The binder covers a surface of the target, a nucleotidyltransferase family protein from Alphaproteobacteria, where strands carrying an exposed tryptophan and several charged side chains lie among loops and helices rich in basic and aromatic residues. All structures and outcomes here were predicted by computer, and none was measured in an assay.

Target sequence: MTDELSLLIDAARQSPLLAPILENWALVDLPHCWLVAGALAQTLWNRMFGFEAGHGIADIDIVYFDPDDLSERGEARHAARIREAFAGIPAWIDVKNEARVHLWYASRFGYEIAPYQSVSDAIATFPTTATTVALRPADGGGFEHEAPFGLGDLVSGIVRPNKTQVSRTVYEHKSERWQALWPELKVMDWDA

The starting design, a helical minibinder of 63 residues: MEEALKKLTELELEEFYEKFAFSLEMYAAESKKNGEEAHSPEDFTEEQKEEIMEIVRDQMFFP

Backbone model:
Amino acid sequence: MTDELSLLIDAARQSPLLAPILENWALVDLPHCWLVAGALAQTLWNRMFGFEAGHGIADIDIVYFDPDDLSERGEARHAARIREAFAGIPAWIDVKNEARVHLWYASRFGYEIAPYQSVSDAIATFPTTATTVALRPADGGGFEHEAPFGLGDLVSGIVRPNKTQVSRTVYEHKSERWQALWPELKVMDWDA
Amino acid sequence: MEEALKKLTELELEEFYEKFAFSLEMYAAESKKNGEEAHSPEDFTEEQKEEIMEIVRDQMFFP
């Protein structure tokens, strides 16, 4: 386990927002499921910059991959069940089936995408290199992770666009909000 | 805002308003903790509620 990964895992395990989910991961009970993206990064940044554990954390994202049930209602039932299971956590838990994102992406973002073939494909499209991260408990203890762009930007407080799928407008809106909440972040220009 | 919400299915719109209600409670709790004037969702002005709704809308359009 690298020092960078240990920093992320330690922050997540000590978070009053994330620890209940990670300690009770069996309740998520979804195929190929992962805790991903912003809440992981924000939890680590709170420790790095000396904020309270919940500072600036509005959402917790859980993703899964079920190509055998692409239904909107099925996804919504999973999300509602998981929100109820973790109702004591003061953050909105978002639960998305990455296998169905292409069915609604154009309606929301203005252009078509191909179906993802895995959660790993989806994670690689997340809007910044620092938040292209995923974590889950491993069987027998410890954690599994994915970080297709590594953990260097995350642990260095660098916010850099991942231009694979996100637009300039979305990146700038998100990064400006983040810099206001974590002033010590090093936000890279879209063109840097 | 209203144009973006028209693109949502009935289930997505229900989830949007559930998240909005949740967010009002969360920001009110944060405001109370920080010693600010709002201590419950009802204490927010209409402009503050619209700002929170905009935040929820932007979160729904996953980057």
């Amino acid at each position: 386990m690298t020092d960078e990964l240990s920093l992320l895992i330690d922050a997540a395990r000590q978070s009053p927002l994330l620890a209940p989910i990670l300690e009770n991961w069996a309740l998520v009970d979804l195929p190929h499921c992962w805790l991903v993206a912003g809440a992981l990064a924000q939890t680590l940044w709170n420790r790095m910059f000396g904020f309270e554990a919940g500072h600036g954390i509005a959402d917790i994202d859980i993703v899964y991959f079920d190509p055998d049930d692409l239904s909107e209602r099925g996804e919504a039932r999973h999300a509602a069940r998981i929100r109820e299971a973790f109702a004591g956590i003061p953050a909105w838990i978002d639960v998305k089936n990455e296998a169905r994102v292409h069915l609604w992406y154009a309606s929301r973002f203005g252009y078509e995408i191909a179906p993802y073939q895995s959660v790993s494909d989806a994670i690689a499209t997340f809007p910044t290199t620092a938040t292209t991260v995923a974590l889950r408990p491993a069987d027998g203890g410890g954690f599994e992770h994915e970080a297709p762009f590594g953990l260097g930007d995350l642990v260095s407080g660098i916010v850099r666009p991942n231009k694979t799928q996100v637009s300039r407008t979305v990146y700038e809106h998100k990064s400006e909000r983040w810099q206001a909440l974590w002033p010590e972040l090093k936000v890279m220009d879209w063109d840097a | 805002m209203e144009e973006a919400l028209k693109k949502l299915t009935e289930l997505e719109l229900e989830e949007f308003y559930e998240k909005f209600a949740f967010s009002l409670e969360m920001y009110a709790a944060e405001s109370k903790k920080n010693g600010e004037e709002a201590h419950s969702p009802e204490d927010f002005t209409e402009e503050q509620k619209e700002e929170i709704m905009e935040i929820v809308r932007d979160q729904m359009f996953f980057p």

At the start, the binder's second helix lay across the target's Trp92, while its C-terminal end met the target's Arg108, Phe109 and His173. Each trial mutated the binder and was compared with the parent sequence, meaning the best design up to that point.

Trial 1 changed lysine 19 to valine, and predicted binding stayed about the same. Lys19 had formed a salt bridge with the target's Asp59 and rested against its Trp92. Valine gave up the bridge but kept the ring contact, and the binder's Phe62 gained a backbone hydrogen bond to target Lys174. The charge pair therefore seemed dispensable, or at least easily offset.

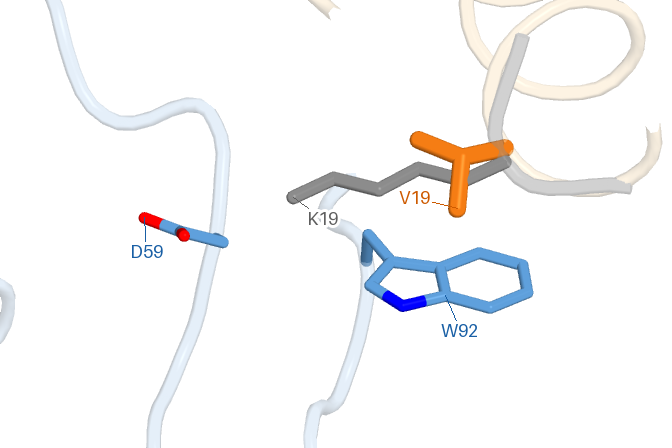
Lysine 19 to valine, with the old side chain in gray, the new one in orange, and target Asp59 and Trp92 in blue. These views use one predicted model apiece and draw its polar contacts as dashes; the text goes by what most predictions agree on, which may be fewer bonds.

Trial 2, proline 63 to alanine, made no appreciable difference to the prediction. The terminal proline had only brushed the target's Phe109, Pro127 and Lys174, and alanine still grazed the latter two, so there was probably little to lose. Binder Phe62 again picked up the backbone bond to Lys174.

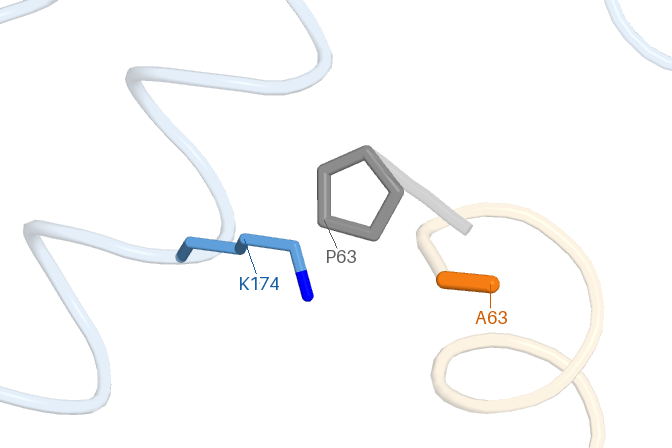
Proline 63 to alanine beside target Lys174, with the old binder laid onto the new pose.

Trial 3 combined glutamate 12 to asparagine, lysine 19 to tyrosine and phenylalanine 22 to leucine, for a large predicted loss. The binder could no longer be placed reliably, leaving its new contacts unknown. The mutations removed the charges that had paired with target Arg108 and Asp59, along with the ring lying against target Pro90, Ala91 and Trp92. Any of these might have mattered.

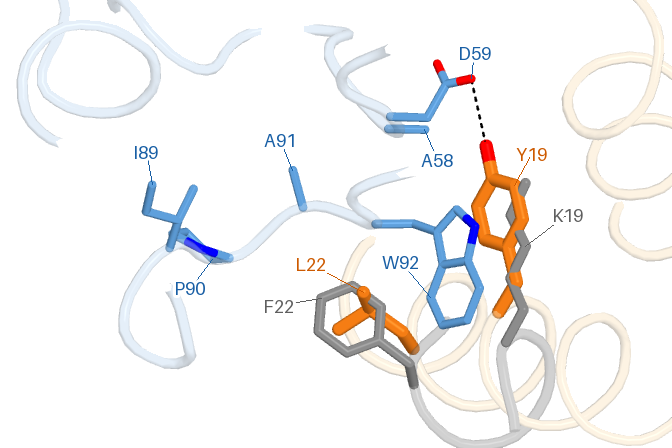
Phenylalanine 22 to leucine and lysine 19 to tyrosine, with target Asp59, Pro90, Ala91 and Trp92.

In trial 4, glutamate 12 to aspartate, lysine 19 to isoleucine and phenylalanine 61 to tryptophan produced a large predicted loss. No trustworthy pose emerged. A shorter acid facing target Arg108, no charge for target Asp59 and a bulkier ring beside target Phe109 were all possible causes, but they could not be separated.

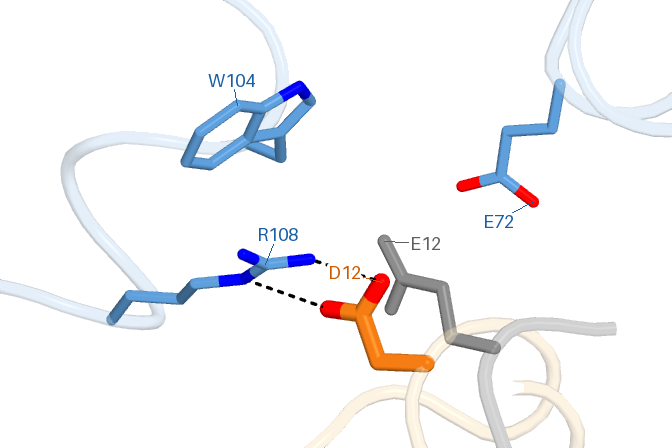
Glutamate 12 to aspartate, with target Glu72, Trp104 and Arg108.

Trial 5 took glutamate 18 to tyrosine, and the result was a predicted loss. Tyrosine kept the glutamate's contact with target Trp92 and also reached Ala91, hydrogen bonding to its backbone. Other contacts came and went: binder Leu11 gained target Ala76, for example, while binder Glu15 lost its salt bridge to target Lys96 and binder Asp58 stopped packing against target His173. Accommodating the ring may have shifted the binder, costing more than the local contacts returned.

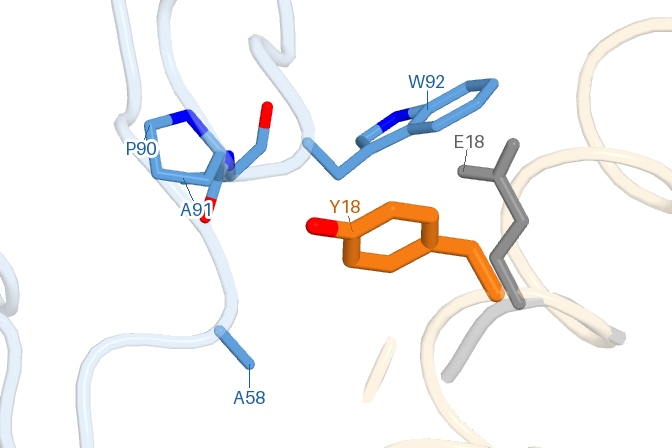
Glutamate 18 to tyrosine near target Ala91 and Trp92, with the old binder laid onto the new pose.

With proline 63 to valine in trial 6, the prediction was essentially unchanged. Valine made only glancing contact with target Lys174. Together with the alanine result, this suggested that the terminus tolerated small nonpolar side chains without profiting from them.

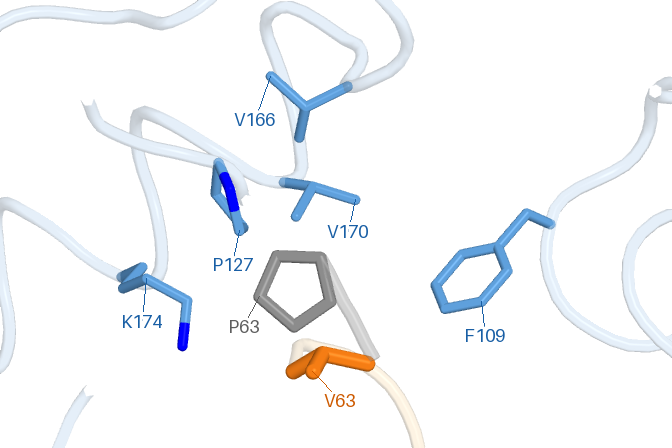
Proline 63 to valine, with target Phe109, Pro127 and Lys174.

Trial 7 introduced glutamate 12 to aspartate, phenylalanine 61 to methionine and phenylalanine 62 to glutamine, and a large predicted loss followed. Both phenylalanines had leaned on target Phe109, with Phe61 also against target Arg108. A flexible thioether and a polar amide would plausibly cover that patch less well, but there was no dependable pose to check, and the aspartate may have contributed.

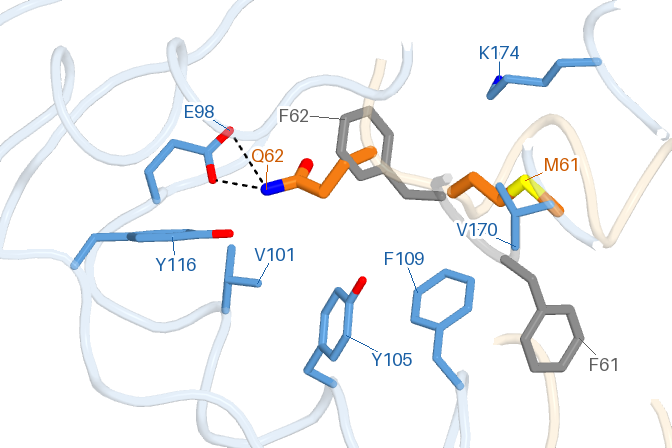
Phenylalanine 62 to glutamine and phenylalanine 61 to methionine, with target Tyr105, Phe109, Val170 and Lys174.

Leucine 8 to asparagine, glutamate 12 to tryptophan and lysine 19 to glycine made up trial 8, which gave a large predicted loss. Leu8 had only skimmed target Arg108, whereas the other two residues had supplied salt bridges. Glycine also tends to destabilize a helix and offers no side chain to target Trp92. With the binder's placement uncertain, these explanations remained guesses.

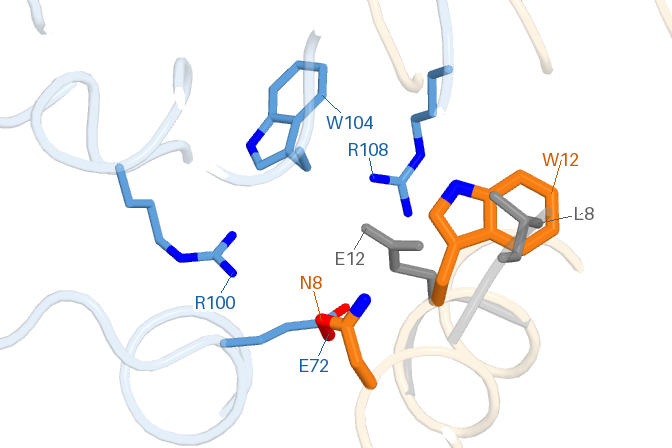
Glutamate 12 to tryptophan and leucine 8 to asparagine, with target Glu72, Trp104 and Arg108.

Trial 9 changed leucine 11 to asparagine, glutamate 12 to glutamine and proline 63 to tryptophan, ending in a predicted loss. Asn11 hydrogen bonded to target Glu72 but lacked the leucine's contact with target Arg73, and neutral Gln12 had no salt bridge to target Arg108. Trp63 reached much further than proline, settling against target residues including Lys96, Trp104 and Phe126. That extensive packing did not rescue the combination, and its own value remained unknown.

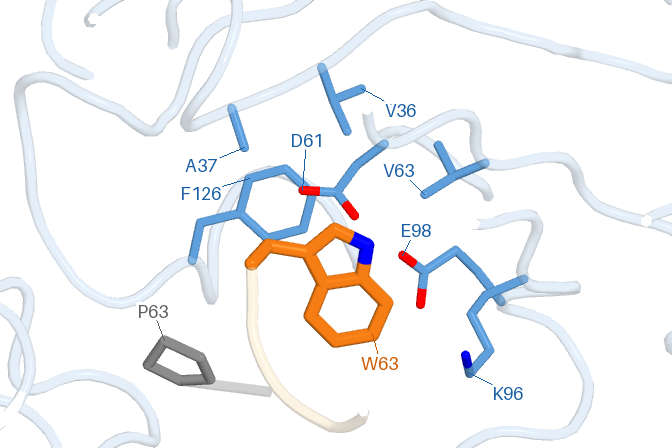
Proline 63 to tryptophan among target Asp61, Val63, Lys96, Glu98 and Phe126, with the old binder laid onto the new pose.

For trial 10, glutamate 12 to methionine, glutamate 15 to isoleucine and phenylalanine 62 to lysine, the predicted loss was large. The glutamates had paired with the target's Arg108, Arg83 and Lys96, and Phe62 had touched its Phe109. Removing acids and adding a lysine probably suited this basic surface poorly, although the pose was too uncertain to confirm it.

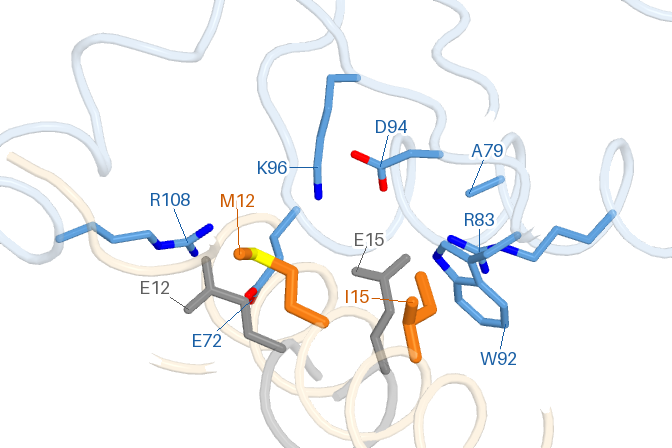
Glutamate 15 to isoleucine and glutamate 12 to methionine near target Arg83, Lys96 and Arg108, with the variant laid onto the earlier design's pose.

Trial 11 brought together threonine 9 to arginine, glutamate 15 to phenylalanine and phenylalanine 22 to tryptophan, at a large predicted loss. Arg9 lost the threonine's hydrogen bond to target Glu72 and found no lasting partner. Phe15 exchanged the salt bridges to target Arg83 and Lys96 for marginal contacts. Since Trp22 still covered target Pro90, Ala91 and Trp92, the missing polar interactions looked the likelier cause.

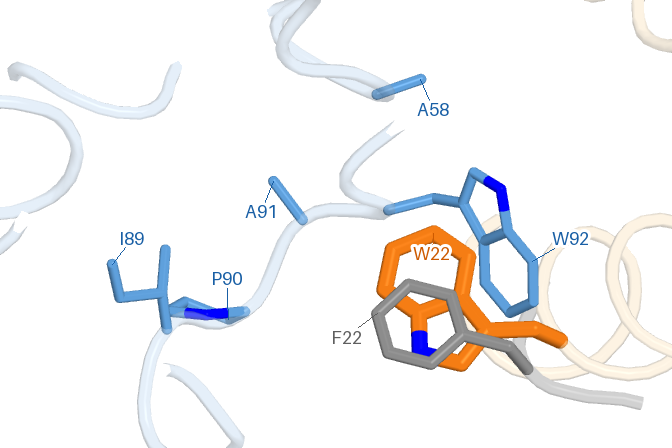
Phenylalanine 22 to tryptophan, with target Pro90, Ala91 and Trp92.

Trial 12, lysine 33 to glycine, came out roughly neutral in the prediction. The salt bridge to target Glu52 disappeared, as did the contact between binder Met26 and target Ala58. Charge pairs exposed to water often contribute little, which may have been the case here.

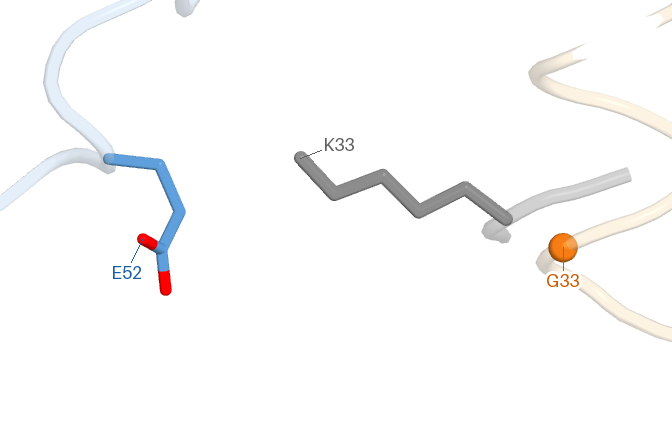
Lysine 33 to glycine, with target Glu52.

In trial 13, leucine 8 to histidine, tyrosine 27 to aspartate and phenylalanine 61 to isoleucine led to a predicted loss. His8 and Asp27 lost their predecessors' faint contacts with target Arg108 and Ala58, and binder Met26 moved from target Ala58 to Pro90. Ile61 scarcely reached target Arg108 and Phe109, where the phenyl ring had packed. That was the most obvious suspect, though it was not tested alone.

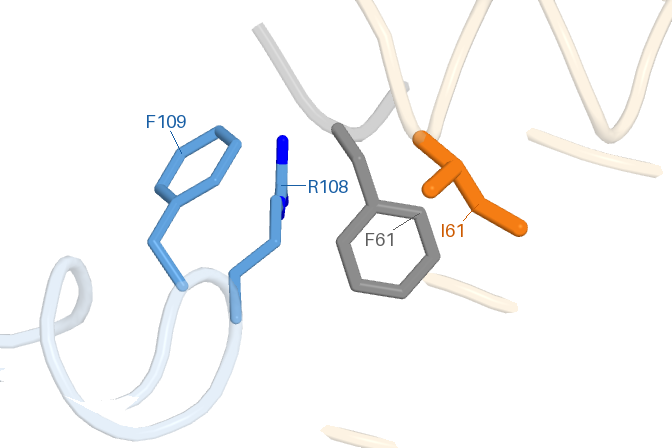
Phenylalanine 61 to isoleucine, with target Arg108 and Phe109.

Trial 14 made glutamate 12 to aspartate, phenylalanine 22 to isoleucine and glutamine 59 to asparagine mutations, and registered a predicted loss. Asp12 preserved the salt bridge to target Arg108, and Asn59 formed hydrogen bonds to target Asp59 and Lys174, where glutamine had hardly engaged the surface. However, Ile22 held only target Trp92, letting go of Pro90 and Ala91. Reduced coverage of that loop may have outweighed the new polar contacts.

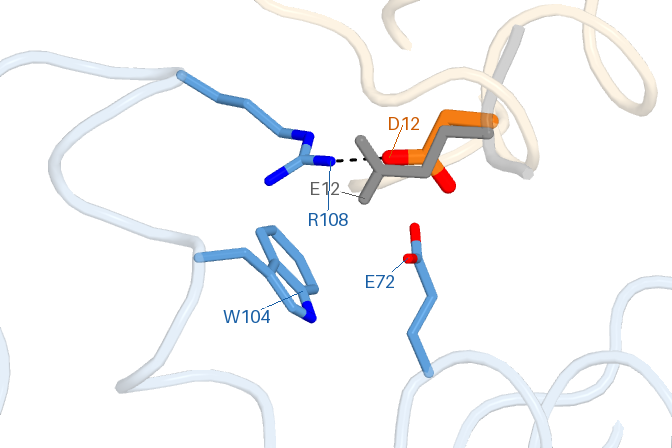
Glutamate 12 to aspartate, shown beside target Glu72, Trp104 and Arg108.

Trial 15 changed aspartate 58 to glutamate and delivered a predicted gain. Glu58 kept the hydrogen bond and packing with target His173, and added packing against target Lys174 and a salt bridge to target Arg177. An extra methylene apparently let the same charge reach further along this basic helix. Elsewhere, binder Lys7 and Leu8 engaged target Arg108 as binder Met60 lost its backbone bond to it, and binder Lys19 added a bridge to target Asp94. This variant became the parent sequence.

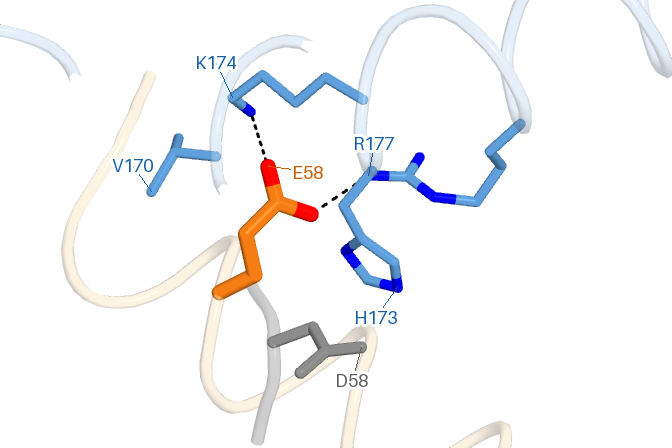
Aspartate 58 to glutamate, with target His173, Lys174 and Arg177.

Trial 16 applied glutamate 12 to aspartate, lysine 19 to arginine and glutamate 58 to histidine to the new parent sequence, giving a large predicted loss. Asp12 still paired with target Arg108, and Arg19 kept target Asp59 and Trp92 but not Asp94. His58 merely rested against target His173, without the hydrogen bond, the Lys174 contact or the Arg177 bridge. This fitted a preference for glutamate at 58, although binder Glu15 also lost its bridge to target Arg83.

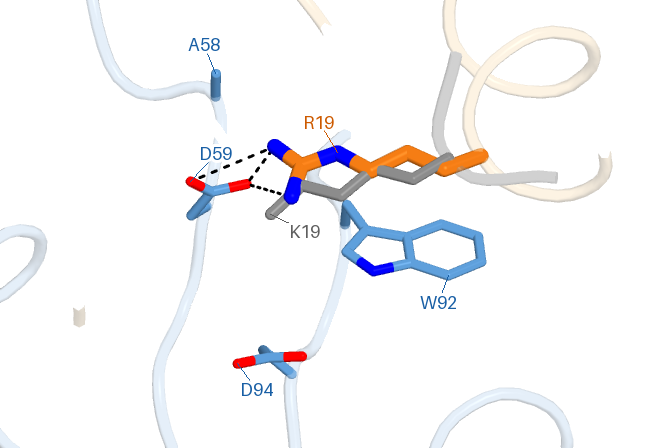
Lysine 19 to arginine, with target Asp59, Trp92 and Asp94.

In trial 17, methionine 26 to leucine, alanine 38 to proline and arginine 57 to phenylalanine yielded a predicted gain. Leu26 kept target Ala58 and added Pro90, while binder Tyr27 also settled onto Ala58. Arg57 had made no stable contact, but Phe57 lay against target Phe109, and binder Phe61 released target Arg108. Loop position 38 had no steady target contact before or after. Better nonpolar coverage was a plausible explanation, but no single mutation could be credited, and all three were carried forward.

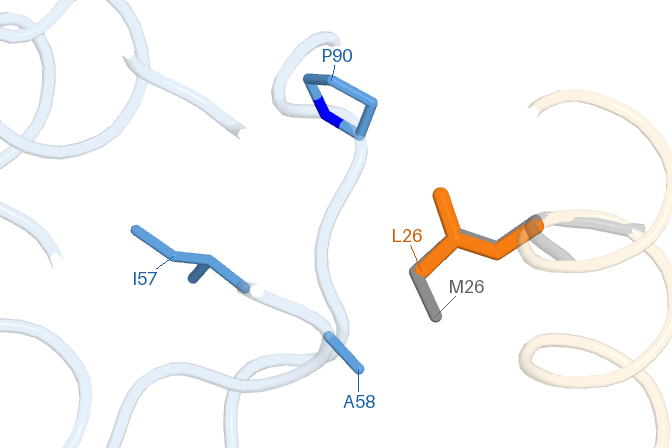
Methionine 26 to leucine, with target Ile57, Ala58 and Pro90.

That variant, carrying Leu26, Pro38, Phe57 and Glu58, was the best overall, with a large predicted gain over the start and a confidently modelled interface.

Final sequence: MEEALKKLTELELEEFYEKFAFSLELYAAESKKNGEEPHSPEDFTEEQKEEIMEIVFEQMFFP

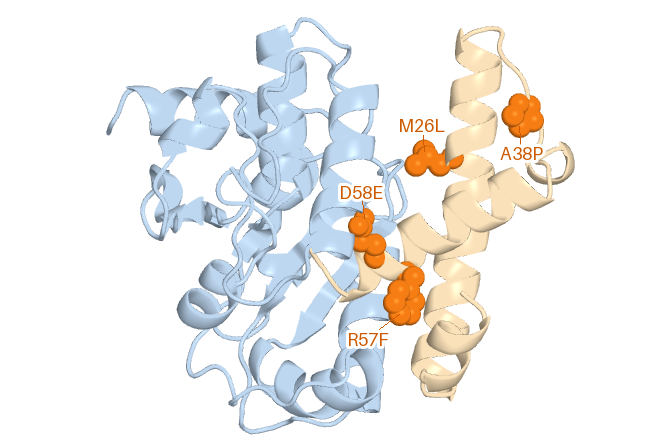
The whole final complex, with the target in pale blue, the binder in pale orange and the side chains that differ from the start as orange spheres.

Against this target, the predictions favored nonpolar cover over the aromatic patches, flanked by acids that reached basic side chains. The clearest single preference was glutamate over aspartate at binder position 58, facing target His173, Lys174 and Arg177. With less direct support, they favored phenylalanines at binder positions 57, 61 and 62 around target Phe109, an aromatic ring at 22 against target Trp92, and leucine at 26 beside target Ala58 and Pro90. The best design also retained Thr9 and Leu11 against target Glu72, with Glu12 and Glu15 paired to target Arg108 and Arg83 respectively.

The predictions tolerated valine at binder position 19, glycine at 33, and alanine or valine at 63. They disfavored tyrosine at 18, despite its added contacts. They also disfavored every combination that replaced the binder's Glu12 or Glu15 or removed its rings at 22, 61 or 62, although none of those positions was ever mutated alone.